Q: The target is a ricin B lectin domain-containing protein from Rhizoctonia solani: MDFKGIFKISCVEDNLSLHAPMGAGPDFPGPSLECVPEHSQYTAFRVNKLGDDKYEIVSAQFSDYVISYLGHYTPVGDLPFLLQMMPKSWEDYGKDKVYTEWAIEQAGSGEYNIRAASGPGDQYWTLHEGSHRHIKLDGLKGANSQKWRLVWVHDE

The starting minibinder is: SKEEDANRTPEEAEELKQLIIRAAERLIQLIEEYEGYAEIFDAAVKAGDKAKADDADDLLIITAVHIATYINPLEGFIEKYTNWLEAQ

A: Every structure and change in binding discussed here is predicted by computer rather than measured.

Q: The first mutant has glutamate in place of Asp55, which hydrogen-bonds to target Ser131 and His132, and isoleucine in place of Val65, which contacts target Leu79 and Leu82. Does it attach better?

A: No, it is predicted to attach less well, so the starting design stays. Ile65 adds target Tyr73 and Pro80, but neighbouring binder residues lose contacts and Glu55 loses the hydrogen bonds. Either larger side chain may fit poorly.

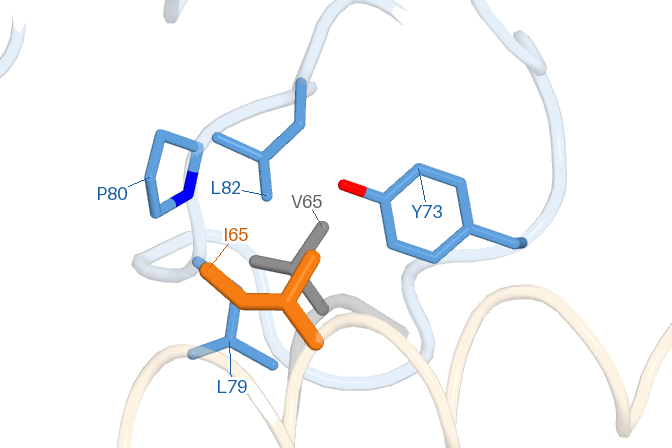
Isoleucine (orange) in place of Val65 (gray), with target Tyr73, Leu79, Pro80 and Leu82 in blue. In every panel, a dashed line is a polar contact in that particular model; only those that persist from model to model count as bonds in the text.

Q: Take arginine in place of His66, which hydrogen-bonds to target Ser32, and histidine in place of Asn72, which grazes target Leu70, His72 and Lys97. Favourable or unfavourable?

A: Favourable in the prediction, making this the current lead. Arg66 only brushes the target, while the binder's His72 rests against target Gly94 and Lys97. That packing may help, though the two effects cannot be separated.

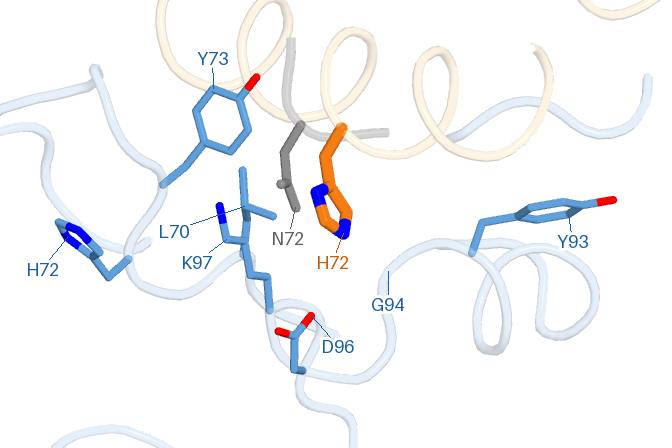
Histidine in place of Asn72, near target Leu70, Gly94 and Lys97.

Q: Is binding unaffected by lysine in place of Arg8, which skims target Tyr93, and phenylalanine in place of Ile71, which has no stable contact?

A: Yes, predicted binding is essentially unaffected, and neither is kept. Lys8 has no lasting partner, and Phe71 reaches target Pro75, perhaps offset by binder His72 leaving target Lys97.

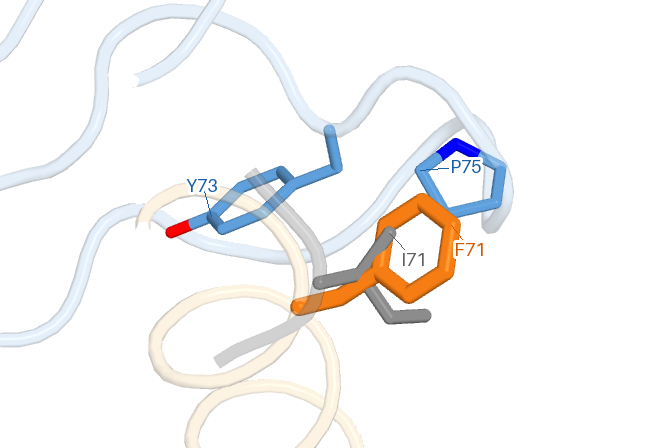
Phenylalanine in place of Ile71, beside target Tyr73 and Pro75.

Q: Does attachment improve with lysine in place of Arg22, now grazing target Phe28, and isoleucine in place of Ala68, lightly touching target Leu70, Tyr73 and Val76?

A: No, modelled attachment weakens, and the current lead stands. Lys22 meets target Phe28 and Ile68 meets Val76, but binder Thr69 trades target Pro29 and Met86 for Leu70. Bulk at position 68 may displace its neighbour.

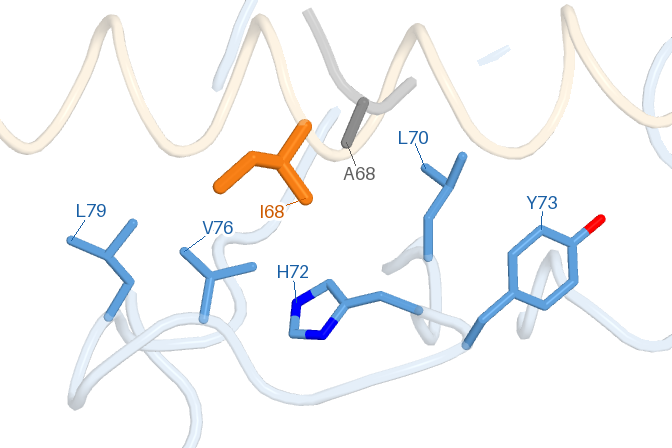
Isoleucine in place of Ala68, among target Leu70, Tyr73 and Val76.

Q: Consider alanine in place of Val65, which sits against target Leu79, Leu82 and Gln84, and alanine in place of Glu75, which has no regular contact. Favourable or unfavourable?

A: Unfavourable, as computed, so both are dropped. Ala75 stays free, Ala65 touches target Pro80 and Leu82, and the binder shifts, losing contacts with target His132. Alanine probably underfills this largely hydrophobic patch.

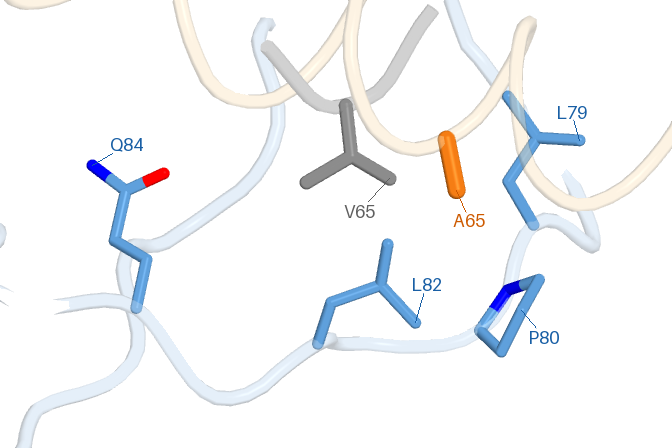
Alanine in place of Val65, facing target Leu79, Pro80, Leu82 and Gln84.

Q: Would binding be unchanged with lysine in place of Arg66, which brushes target Pro29 through Ser32 and Gln84, and aspartate in place of Pro73, which lies against target Trp90?

A: No, predicted binding drops sharply, and neither is retained. No reliable bound arrangement emerges, so new contacts are unknown. Burying a negative charge against tryptophan is one plausible cost.

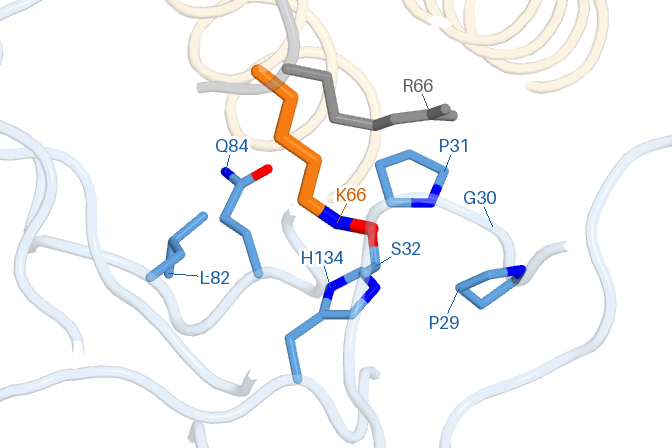
Lysine in place of Arg66, with target Pro29, Gly30, Pro31 and Ser32.

Q: Does the binder attach better with leucine in place of Ala23, which contacts target Phe28, and glutamine in place of Arg26, which has no steady partner?

A: Yes, it is predicted to attach better, and this mutant becomes the current lead. Leu23 spans target Phe28 and Trp90, and Gln26 also meets Phe28. Covering these aromatic rings probably outweighs the contacts that binder Leu19 and Thr69 lose.

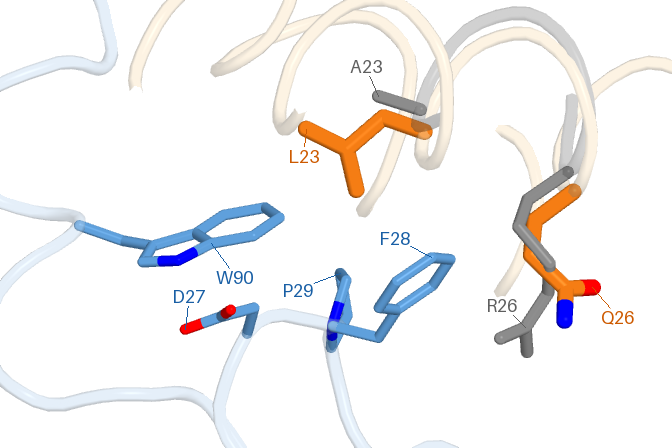
Leucine in place of Ala23 and glutamine in place of Arg26, near target Phe28 and Trp90.

Q: Next is isoleucine in place of that Leu23, with serine in place of Ile62, which leans on target His132 and His134. Favourable or unfavourable?

A: Strongly unfavourable in the model, so both are discarded. Ile23 still contacts target Phe28 and Trp90, but Ser62 hardly reaches the target, and binder Asp58 loses its hydrogen bond to target His128. Small, polar serine probably leaves the histidine loop poorly supported, though Ile23 may contribute.

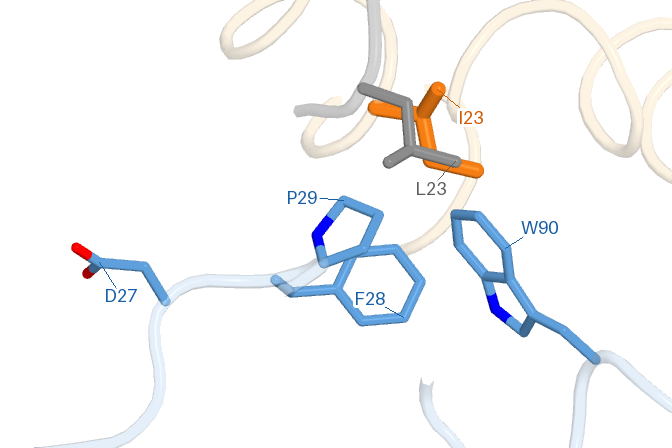
Isoleucine in place of Leu23, beside target Phe28, Pro29 and Trp90.

Q: Is binding unaffected by glutamate in place of Asp58, which hydrogen-bonds to target His128 and touches His132, and phenylalanine in place of Pro73, still against target Trp90?

A: No, predicted binding rises, and this is now the current lead. Glu58 hydrogen-bonds to the backbone of target Ser131 and His132, while Phe73 contacts target Pro29, Met86 and Trp90. Both the acid's longer reach and the ring's hydrophobic surface could help.

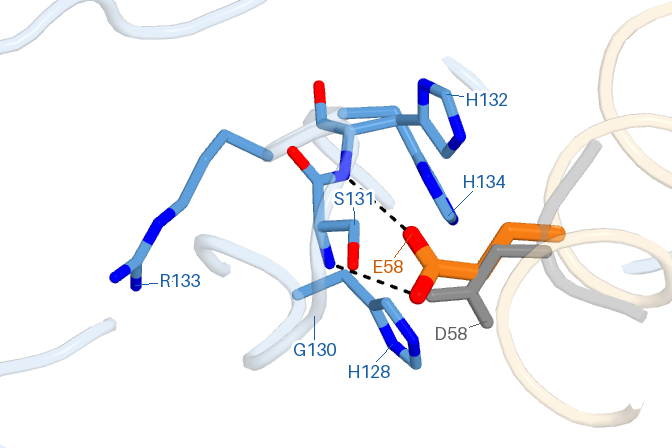
Glutamate in place of Asp58, by target His128, Gly130, Ser131 and His132.

Q: Does attachment improve with histidine in place of Gln26, which contacts target Phe28, and leucine in place of Val65, now touching target Tyr73, Leu79, Leu82 and Gln84?

A: No, computed attachment is far weaker, and neither is kept. His26 retains target Phe28, but Leu65 loses target Tyr73 and Leu79. This patch may prefer valine's shape, although His26 could share the blame.

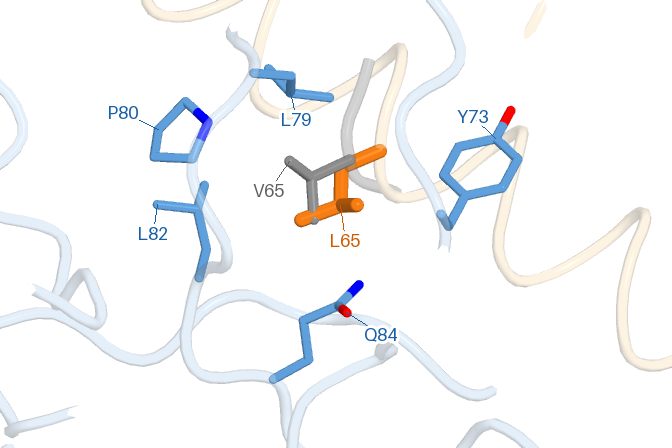
Leucine in place of Val65, among target Tyr73, Leu79, Leu82 and Gln84.

Q: What about aspartate in place of Ala68, which now contacts target Tyr73, and tyrosine in place of Phe73, which covers target Pro29, Met86 and Trp90? Favourable or unfavourable?

A: Neither; the prediction looks neutral, and the current lead remains. Asp68 meets the target's His72, and the binder's His72 gains hydrogen bonds to target Lys95. The new tyrosine keeps phenylalanine's partners, suggesting either ring fits.

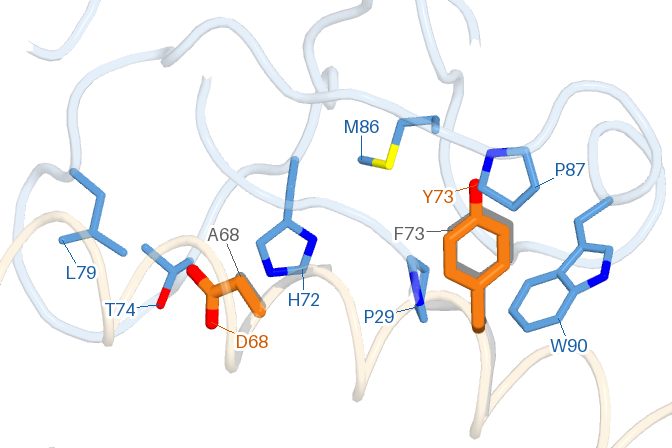
Tyrosine in place of Phe73 and aspartate in place of Ala68, with target Pro29, His72, Met86 and Trp90.

Q: Would binding be unchanged if tyrosine in place of Phe73 came with phenylalanine in place of Leu59, which rests on target His132?

A: Yes, essentially unchanged in the model, so neither is adopted. Phe59 keeps target His132, though binder Asp55 stops packing there, and the tyrosine adds target Tyr93. The extra bulk seems to bring little.

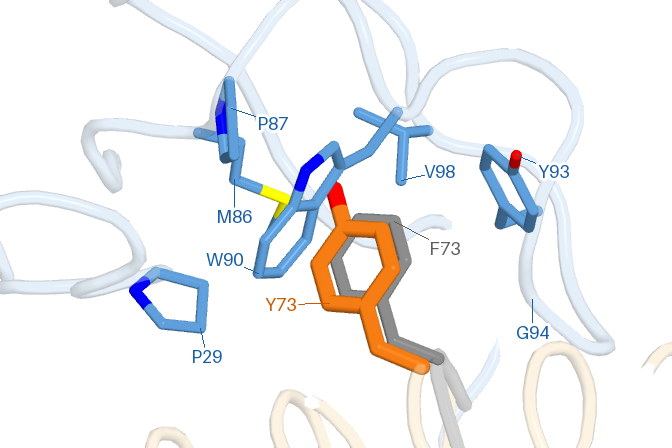
Tyrosine in place of Phe73, near target Pro29, Met86, Trp90 and Tyr93.

Q: Is attachment better with leucine in place of Ile62, against target His132 and His134, and methionine in place of Phe77, against target Trp90?

A: No, it is predicted to be about as before, and the current lead holds. Both keep their partners, and Met77 adds target Tyr93. Similarly sized hydrophobic side chains appear to serve here.

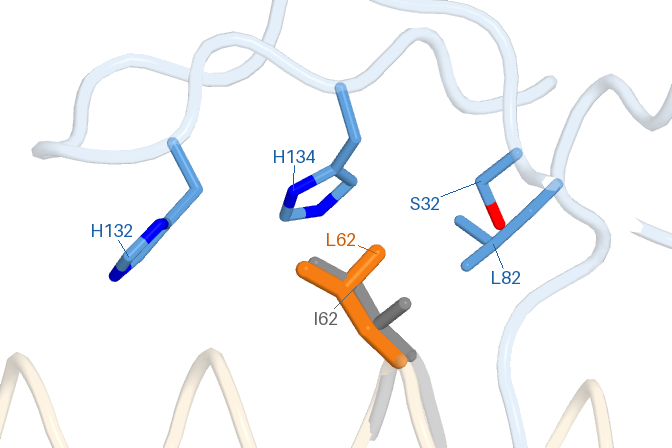
Leucine in place of Ile62, beside target His132 and His134.

Q: Take lysine in place of Gln26, on target Phe28, and valine in place of binder His72, now on target Leu70, Lys97 and Val98. Favourable or unfavourable?

A: Neither, as computed, and they are not carried forward. Val72 contacts target Tyr73 and Lys97. Lys26 leaves target Phe28, but binder Leu23 regains that ring, possibly compensating.

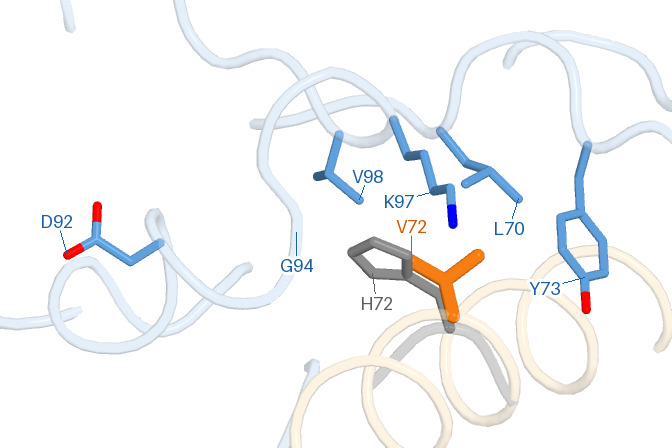
Valine in place of binder His72, near target Leu70, Tyr73, Lys97 and Val98.

Q: Is binding unaffected by isoleucine in place of Leu23, currently touching target Pro29 and Trp90, and histidine in place of Glu58, which hydrogen-bonds to target Ser131 and His132?

A: No, binding is expected to drop, so both are rejected. Ile23 contacts target Phe28 and Trp90. His58 touches target His128 and His132 without the backbone hydrogen bonds, a likely cost, though Ile23 again cannot be cleared.

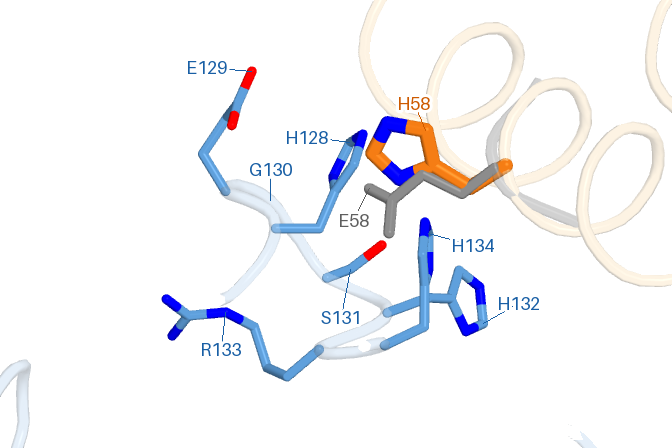
Histidine in place of Glu58, by target His128, Ser131 and His132.

Q: Does the binder attach better with alanine in place of Arg22, now salt-bridged to target Asp27, and alanine in place of Leu59, on target His132?

A: No, modelled attachment is about the same, and the current lead stays. Ala22 meets target Phe28, and Ala59 only skims target His132. Neither the salt bridge nor the leucine appears essential.

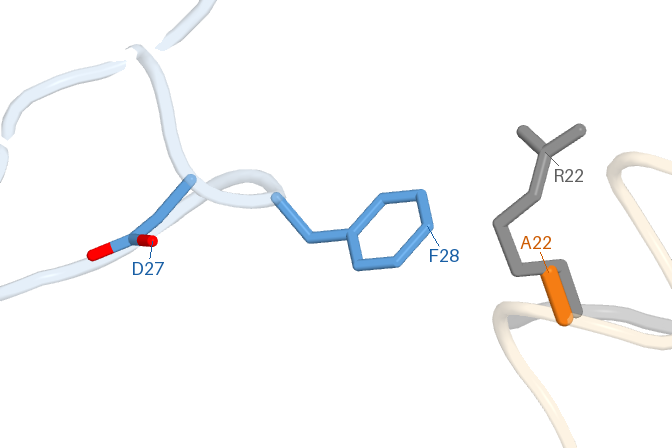
Alanine in place of Arg22, beside target Asp27 and Phe28.

Q: Which design is best overall?

A: The one carrying Leu23, Gln26, Glu58, Arg66, His72 and Phe73, predicted to bind far better than the start, with a confidently modelled interface: SKEEDANRTPEEAEELKQLIIRLAEQLIQLIEEYEGYAEIFDAAVKAGDKAKADDADELLIITAVRIATYIHFLEGFIEKYTNWLEAQ

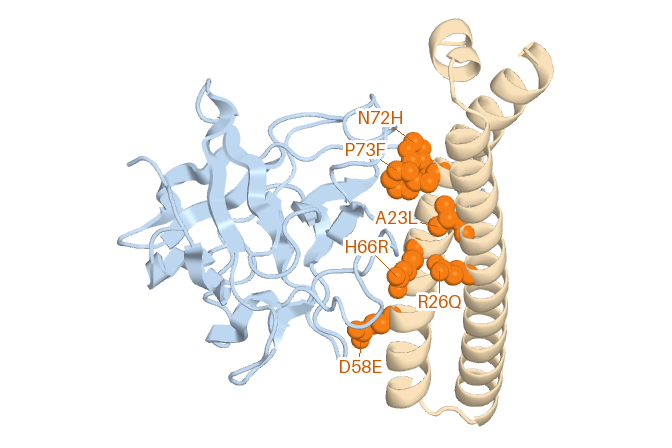
The final complex, with the target pale blue, the binder pale orange and substituted side chains as orange spheres.

Q: What does this target want from a binder?

A: Substitutions come in pairs here, so individual preferences are inferred. The binder's third helix carries most of the interface. There the predictions favour glutamate at 58 to reach the backbone of target Ser131 and His132, isoleucine or leucine at 62 against target His132 and His134, and valine at 65 against target Leu79 and Leu82. They also favour an aromatic ring at 73 against target Pro29, Met86 and Trp90, the pair Arg66 and His72, and, on the second helix, Leu23 with Gln26 near target Phe28 and Trp90.

Binder positions 22, 59, 72 and 77 look more tolerant. The predictions argue against resizing Val65 or placing serine at 62, histidine at 58 or aspartate at 73, and suggest caution with glutamate at 55 and isoleucine at 23 or 68.